Target, a transcriptional regulator from an unclassified Streptomyces: MVGDGHQGALGKDGRLGQHSVERATQLRQALLAAGFAPAYPQTRLDDPRLEPIRSALERILHGHLPYPAVVVDRLGDLVSANAAFHRLIAGADPSLLLAPMSVPRVLLHPQGLAPRIVNLDEWAWHIIERLRAESARNPDARLQSLVCELLDLAPPRPRESPDHLGLAVPLRLRAHDPADTRELTLVTTLAHFGTAVDVTIAELRLEAFLPADEGTGAMLAELVES

Starting binder, a nanobody (VHH): QVQLVESGGGLVQAGGSLRLSCAASGRTVSRLTMGWFRQAPGKEREFVAAIIRDVDVTYYADSVKGRFTISRDNAKNTVYLQMNSLKPEDTAVYYCAAAANLSNVVDESYYQYWGQGTQVTVSS

The two are predicted to dock like this:
């Protein structure tokens, strides 16, 4: 299941299924703000009864090969990944991979992917602004703490950003080998599970790193097959 | 349903080398993320190395990087830990572990299947 994210798909009076999920999320936010426990089902993802769902997530991730893909929770903590994602972050310091593993941190940390990101200032601020928007919609101290950490890691906000024609900010990466002058250009997509009624499942995000050009696609295929 | 059997442990002098083996059954090692962990007396079990399923990506603890190499032999359904330039602080019981998914590969709680362990003792 792939979508544009819940705030950009349709208006507030859009499709009935999407509309119902959006309203449930808004109600949960209001109840949490008032100090009430959520009334909706919130099954732990490690519950054995959710094994078919975990298996389905792994099949979806495998189906994205050779392109990197991950499933994260609302905070950006890793739930599952495909092999191409591990190829993408190869060389990251193992301390960044301890549970709970924050995907935004691995991408932006100096001991993670950050040294390979050609447009780090642009990319870091794209990620930070996305996380700030999520924190505003659904306040959470852990998410705010992550945003503060990433702000300390990020370069200064760029004074001028290239026009991406209203498209997503690309992720531009150097090859692992410094002698290799090739760049990977990736467009990230974020999808929600639009038919889920369980709060835990509804808050999962599928993030895929898709090639922006044919050359990047070929490089990703080479990396997974080697 | 996956079974792991370690072998190759023993006594070795500092500066020496040793190769540990982990034979797997029940599933092909190329379809498993495989890890090595170790536990010294009186210490918590710690991550040593991992090799990711389906690809040749490896991770190493800082204390062993450059000295230890994890590899797999699909024909023998076996994973190896080549340990070079051994130090007395490498003395521990070494455990082979496996997981089917691709989550937190340095965290022991991620791994579903464990071997019984093999003792490595490095004398000075």
């Amino acid at each position: 299941m792939v979508g544009d994210g819940h705030q950009g798909a349709l208006g507030k009076d859009g499709r009935l299924g999407q509309h119902s999920v959006e309203r449930a999320t808004q109600l949960r936010q209001a109840l949490l703000a008032a100090g009430f426990a959520p009334a909706y089902p919130q099954t732990r993802l490690d519950d054995p009864r959710l094994e078919p769902i975990r298996s389905a997530l792994e099949r979806i991730l495998h189906g994205h090969l050779p392109y990197p893909a991950v499933v994260v929770d609302r905070l950006g903590d890793l739930v599952s990944a495909n092999a191409a994602f591990h190829r993408l972050i190869a060389g990251a310091d193992p301390s960044l991979l301890l549970a709970p593993m924050s995907v935004p941190r691995v991408l932006l940390h100096p001991q993670g992917l950050a040294p390979r990101i050609v447009n780090l200032d642009e990319w870091a601020w794209h990620i930070i602004e996305r996380l700030r928007a999520e924190s505003a919609r659904n306040p959470d101290a852990r998410l705010q703490s992550l945003v503060c950490e990433l702000l300390d890691l990020a370069p200064p906000r760029p004074r001028e950003s290239p026009d991406h024609l209203g498209l997503a900010v690309p992720l531009r990466l150097r090859a692992h080998d410094p002698a290799d002058t090739r760049e990977l250009t990736l467009v990230t997509t974020l999808a929600h599970f639009g038919t889920a009624v369980d709060v835990t499942i509804a808050e999962l995000r599928l993030e895929a790193f898709l090639p922006a050009d044919e050359g990047t696609g070929a490089m990703l295929a080479e990396l997974v097959e080697s | 349903q996956v079974q792991l059997v370690e072998s190759g442990g023993g006594l070795v002098q500092a500066g020496g080398s040793l190769r540990l083996s982990c034979a797997a059954s029940g599933r092909t090692v190329s379809r498993l993320t495989m890890g090595w962990f170790r536990q010294a007396p009186g210490k918590e079990r710690e991550f040593v190395a991992a090799i990711i399923r389906d690809v040749d990506v490896t991770y190493y603890a800082d204390s062993v990087k450059g000295r230890f190499t994890i590899s797999r032999d699909n024909a023998k359904n076996t994973v190896y830990l080549q340990m070079n330039s051994l130090k007395p602080e490498d003395t521990a019981v070494y455990y082979c572990a496996a997981a089917a998914n691709l989550s937190n590969v340095v965290d022991e709680s991620y791994y579903q299947y464990w071997g019984q362990g093999t003792q490595v003792t490095v004398s000075s």

Residues are numbered sequentially along each chain, not by an antibody scheme. All structures and effects on binding are computed rather than measured.

The site centres on target H86, in a helix that also carries A83 and R87. A strand ending at A81 precedes the helix, and a stretch of loop and helix presenting A90, D93, L97, L98 and A99 follows it. The starting binder surrounds H86 with I52, V57 and Y59 from CDR2 and with L102 and V105 from CDR3. On one side, binder V55 meets target A83 and V224; on the other, binder V106 meets target L97 and L98. Each candidate is made from and compared with the baseline, the best design so far, which is initially the starting binder. All replacements are in the binder.

## Candidate 1: V106->I

The CDR3 replacement V106->I scores far below the baseline. V106 rests against target L97 and L98, a good nonpolar match, whereas the isoleucine variant cannot be placed reliably on the target. Isoleucine keeps the branching and hydrophobicity of valine and adds only one carbon, which suggests that there is little spare room beside these leucines.

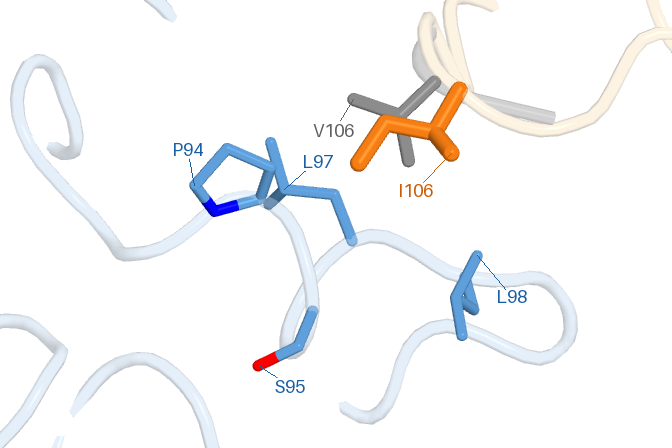
V106->I is shown with the old side chain in gray, the new one in orange, and target P94, S95, L97 and L98 in blue. Each close-up shows one of several predicted models, with close polar atoms joined by dashes; some don't hold up in repeat predictions, and the text doesn't count them.

## Candidate 2: Y59->N

With Y59->N in CDR2, predicted affinity is much lower. The tyrosine forms a hydrogen bond with target H86 and lies against target L97. With asparagine, the binding arrangement becomes uncertain. An amide can form hydrogen bonds too, but this one is probably too short to reach the same partner, and it offers the leucine little nonpolar surface.

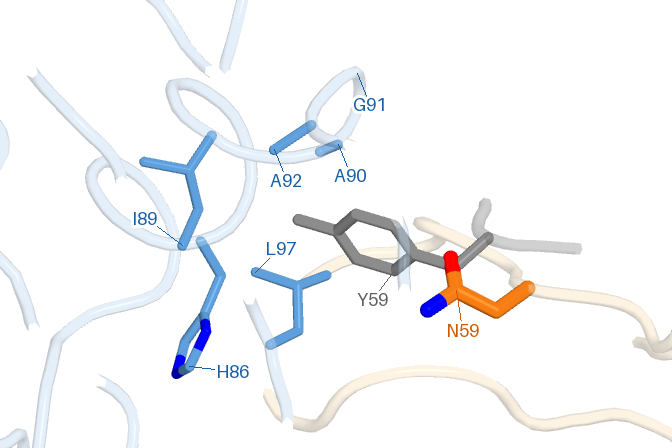
Y59->N is shown with nearby target residues, including H86, I89, A90 and L97.

## Candidate 3: Y59->D

Y59->D lowers predicted affinity. The variant has no dependable position on the target, so nothing can be identified that takes over the tyrosine's contacts with target H86 and L97. Aspartate is about as short as asparagine and would bring a negative charge to a partly nonpolar surface. The contacts do not explain why the loss is smaller than with asparagine.

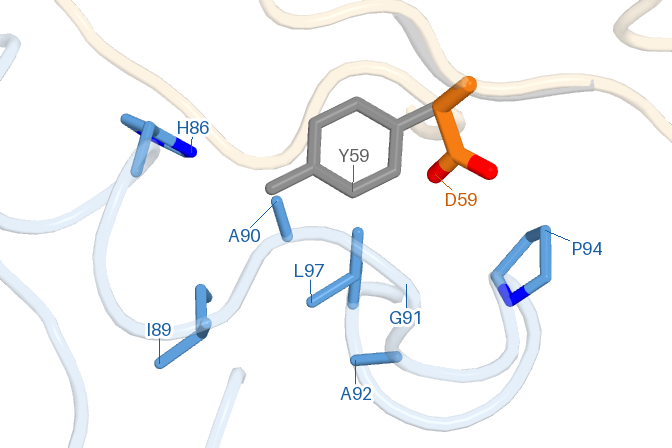
Y59->D is laid onto the baseline pose, near target H86, I89, P94 and L97.

## Candidate 4: Y59->V/S103->Y

The pair Y59->V/S103->Y scores far below the baseline. Before the change, Y59 engages target H86 and L97, while S103 in CDR3 only grazes target L78, V79 and H86. Afterwards, no well-defined complex emerges. Valine cannot supply the side-chain hydrogen bond at 59, and a tyrosine at 103 may crowd the target strand, but the two effects cannot be separated here.

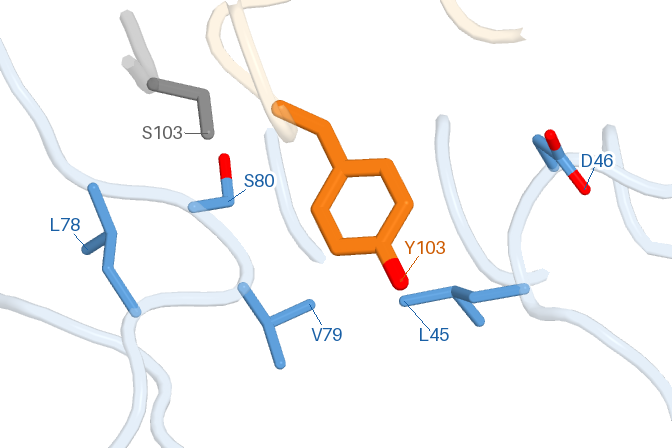
S103->Y is shown with target L45, D46, L78, V79 and S80.

## Candidate 5: V55->T

Predicted affinity is higher with V55->T in CDR2, and this candidate becomes the baseline. V55 touches target A83 and V224; T55 keeps A83 and meets R87 in place of V224. The neighbouring binder residue, D54, also gains a hydrogen bond from its backbone to R87. Threonine has nearly the shape of valine, with a hydroxyl in place of one methyl group. That added polarity plausibly suits the surroundings of an arginine and lets this part of the loop settle against the helix.

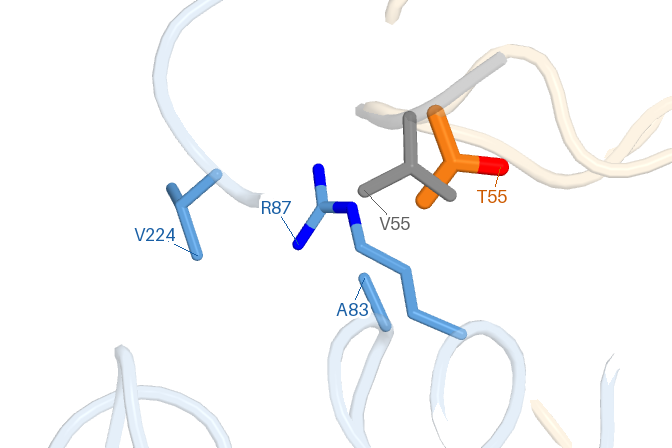
V55->T is shown with target A83, R87 and V224.

## Candidate 6: S109->E

S109->E in CDR3 scores above the baseline and is carried forward with T55. Neither serine nor glutamate makes a persistent contact with the target. The gain appears instead at binder D107, which now lies against target L98 and forms a hydrogen bond with the backbone of target A99. The benefit therefore seems indirect, perhaps arising from a CDR3 conformation that presents D107 better.

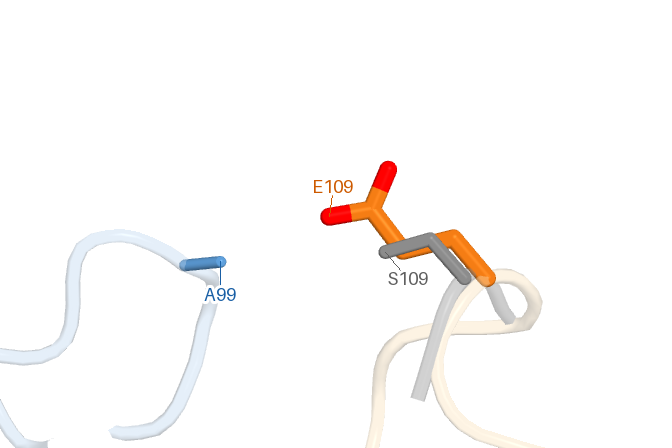
S109->E is shown with target A99.

## Candidate 7: Y110->V

The CDR3 replacement Y110->V gives a much lower predicted affinity. Y110 only brushes target A99, and valine has no lasting contact at all. However, binder D107 loses both its contact with target L98 and its hydrogen bond to A99. The aromatic ring may brace this part of CDR3, in which case a residue can matter greatly while contributing little interface of its own.

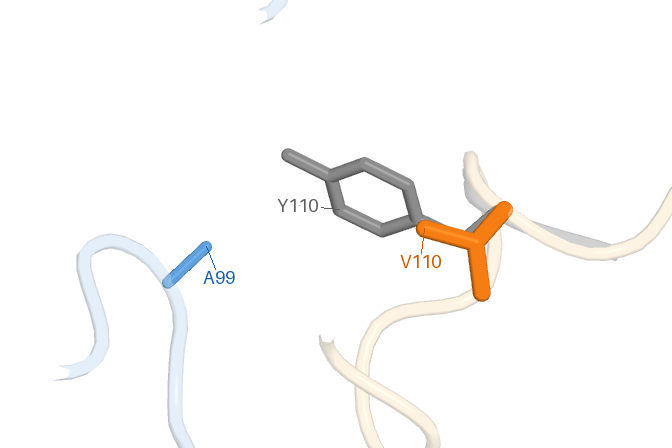
Y110->V is shown with target A99.

## Candidate 8: V105->I

V105->I in CDR3 scores below the baseline. Valine sits against target H86, whereas isoleucine meets target L97 instead, and binder V57 also loses its contact with H86. Several binder side chains converge on this histidine, so even one extra carbon may disturb how they fit together.

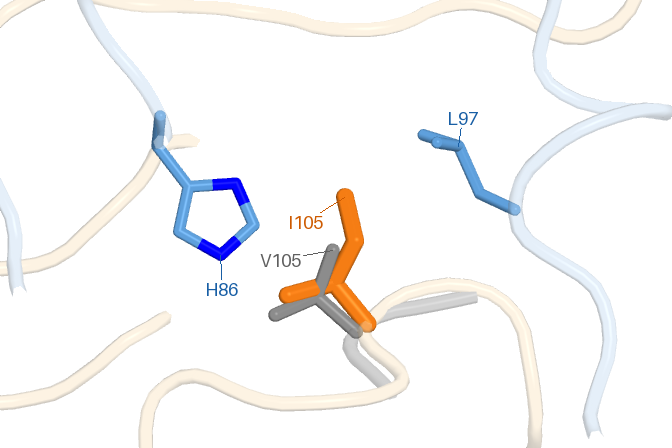
V105->I is shown with target H86 and L97.

## Candidate 9: V57->Y

Predicted affinity is far lower after V57->Y in CDR2. The compact valine nestles against target H86, R87 and A90, near the end of the helix. With tyrosine, the binder finds no convincing placement. A likely reason is that the large ring cannot fit where CDR2 approaches the target so closely.

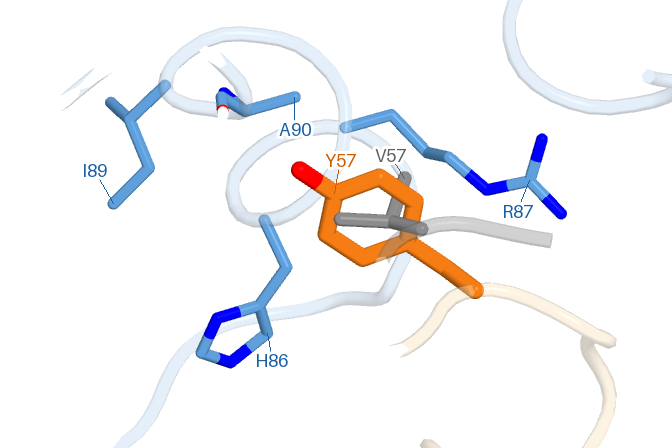
V57->Y is shown with target H86, R87, I89 and A90.

## Candidate 10: Y59->F

The candidate carrying Y59->F scores far below the baseline. In the baseline, Y59 lies against target H86 and L97 and forms a hydrogen bond with H86; with phenylalanine, the bound orientation is unresolved. Because this replacement removes only the hydroxyl, it points to the hydrogen bond as an important part of the tyrosine's role. An aromatic ring alone appears insufficient.

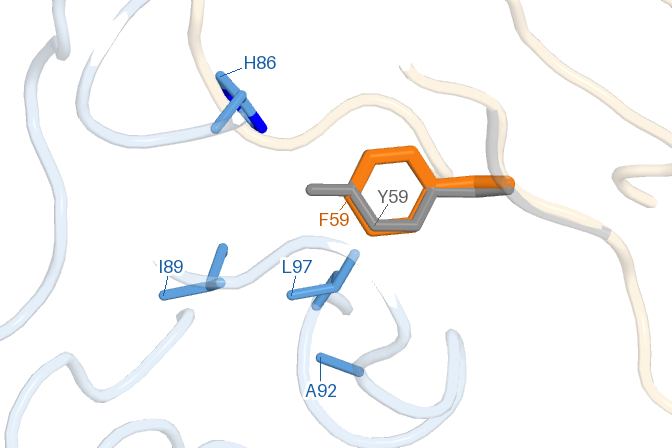
Y59->F is laid onto the baseline pose, with target H86, I89, A92 and L97.

## Candidate 11: S103->A/Q112->D

With S103->A/Q112->D, both in CDR3, predicted affinity is much higher, and the two replacements join T55 and E109 in the baseline. Where S103 only skims target L78, V79 and H86, A103 makes a definite contact with L78. A methyl group suits a leucine neighbour and avoids the cost of stripping water from a hydroxyl. Position 112 has no sustained target contact as either glutamine or aspartate. The visible change is thus at 103, but neither replacement is tested alone, and D112 could contribute through charge or loop conformation.

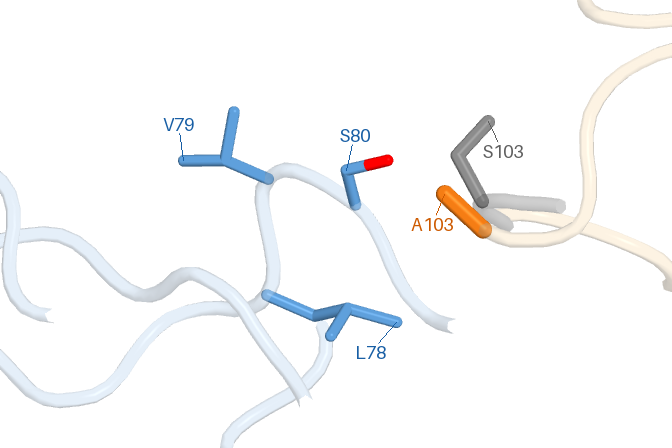
S103->A is shown with target L78, V79 and S80.

## Candidate 12: A100->T

A100->T in CDR3 leaves predicted affinity essentially unchanged, and the baseline keeps alanine. Neither residue engages the target consistently. The position seems to tolerate a somewhat larger, more polar side chain without gaining anything from it.

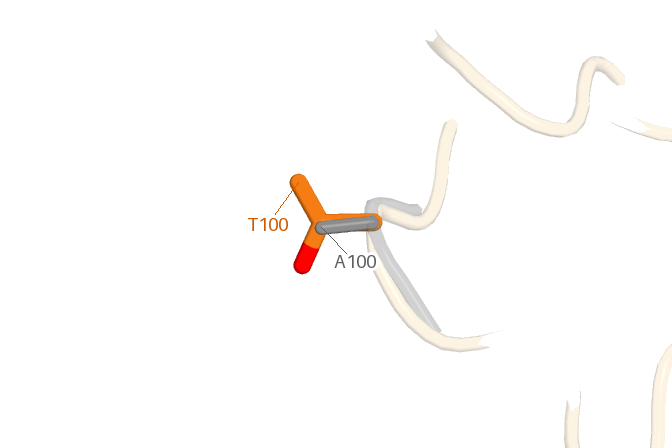
A100->T is shown with no target residue close enough to be drawn.

## Candidate 13: L102->Y

L102->Y in CDR3 scores far below the baseline. L102 lies along target N82, A83 and H86, and its backbone forms a hydrogen bond with H86. Tyrosine retains all of these and adds target A81, so the contacts do not account for the loss. A rigid ring with a polar tip may fit the start of the helix less well than leucine does, even though it touches more of the target.

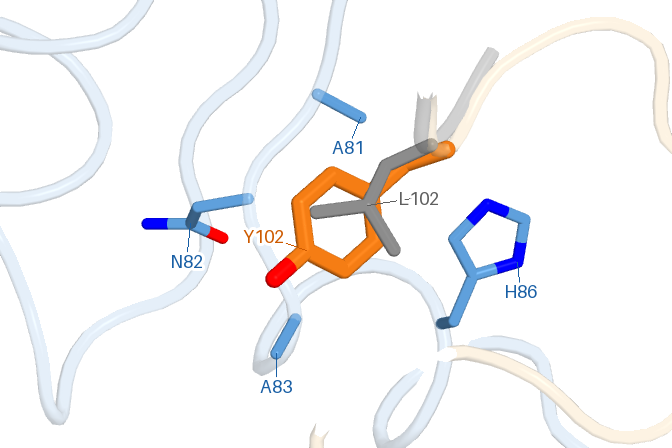
L102->Y is shown with target A81, N82, A83 and H86.

## Candidate 14: V105->I

When V105->I is made in the baseline that now includes A103 and D112, predicted affinity is much lower. This time isoleucine keeps the valine's contact with target H86, so the shift toward L97 in candidate 8 cannot explain both results. The contacts reveal no cause here, although both outcomes are consistent with a space that fits valine closely.

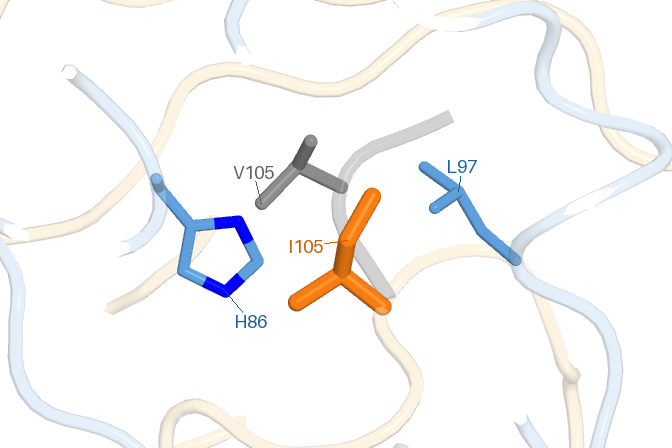
V105->I is shown beside target H86 and L97.

## Candidate 15: Y59->H

Y59->H brings a large drop in predicted affinity. The tyrosine's hydrogen bond to target H86 and its close fit against H86 and L97 give way to a complex too uncertain to interpret. Histidine is aromatic and can form hydrogen bonds, but it is shorter and more polar. Taken with the other replacements at 59, this suggests that the site needs both the six-membered ring and the hydroxyl at its far end.

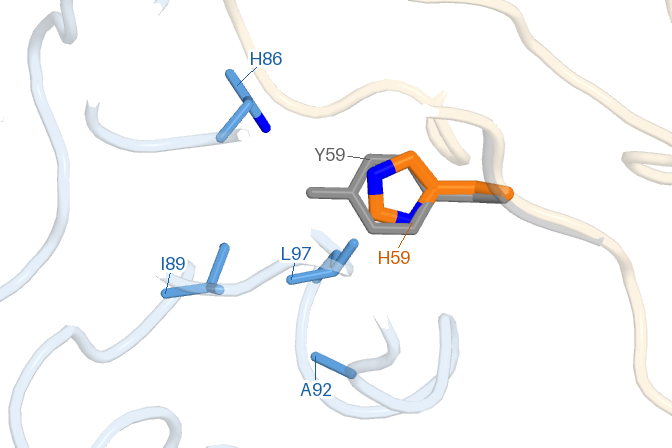
Y59->H is laid onto the baseline pose, with target H86, I89, A92 and L97.

## Candidate 16: D56->Q/L102->Y

D56->Q/L102->Y scores below the baseline. Position 56 in CDR2 makes only glancing contact with target S226, as either aspartate or glutamine. Y102 again keeps the leucine's contacts and adds target A81. The loss is smaller than with L102->Y alone, so Q56 may partly offset it, but the contacts do not show how, and D56->Q is not tested alongside L102.

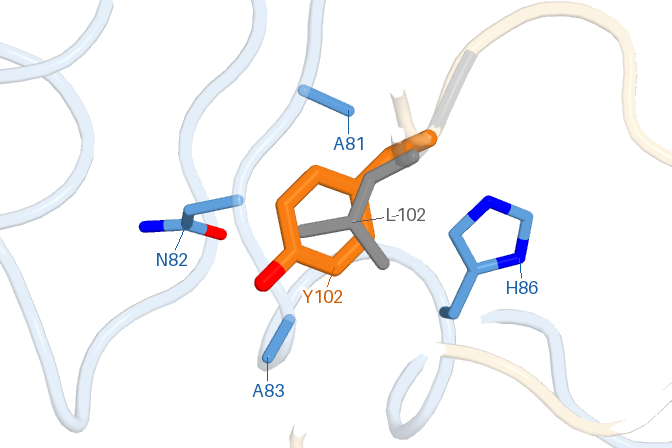
L102->Y is shown beside target A81, N82, A83 and H86.

## Final design

The best design is candidate 11, which carries V55->T/S103->A/S109->E/Q112->D relative to the starting binder. Its predicted affinity is much higher than at the start, and its interface is modelled with confidence.

Final sequence: QVQLVESGGGLVQAGGSLRLSCAASGRTVSRLTMGWFRQAPGKEREFVAAIIRDTDVTYYADSVKGRFTISRDNAKNTVYLQMNSLKPEDTAVYYCAAAANLANVVDEEYYDYWGQGTQVTVSS

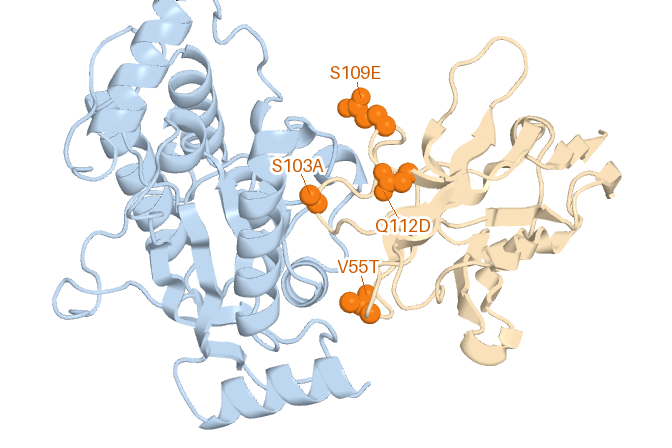
The final complex is shown with the target in pale blue, the binder in pale orange, and the side chains that differ from the start as orange spheres.

## What the target favours

The predictions favour a close, largely nonpolar enclosure of target H86 by binder I52, V57, Y59, L102 and V105. Position 59 calls for tyrosine, which combines a hydrogen bond to H86 with contact to target L97. Aliphatic side chains of the original size are preferred nearby: valine at 57 and 105, leucine at 102, and valine at 106 against target L97 and L98.

Around this core, the predictions favour a small polar threonine at binder 55, beside target R87, and alanine at 103, against target L78, although A103 is tested only together with D112. Binder D107 holds target L98 and A99, apparently with indirect support from E109 and Y110. In the framework, F47 touches target P94 and K65 forms a salt bridge with target D93, while D62 places a like charge near D93; none of these positions is varied.

The predictions argue against losing the ring or hydroxyl of Y59, introducing tyrosine at 57 or 102, enlarging V105 or V106 even to isoleucine, and shrinking Y110 to valine. Overall, they favour preserving the fit around target H86 and L97 while making modest changes of polarity at the edges of the site.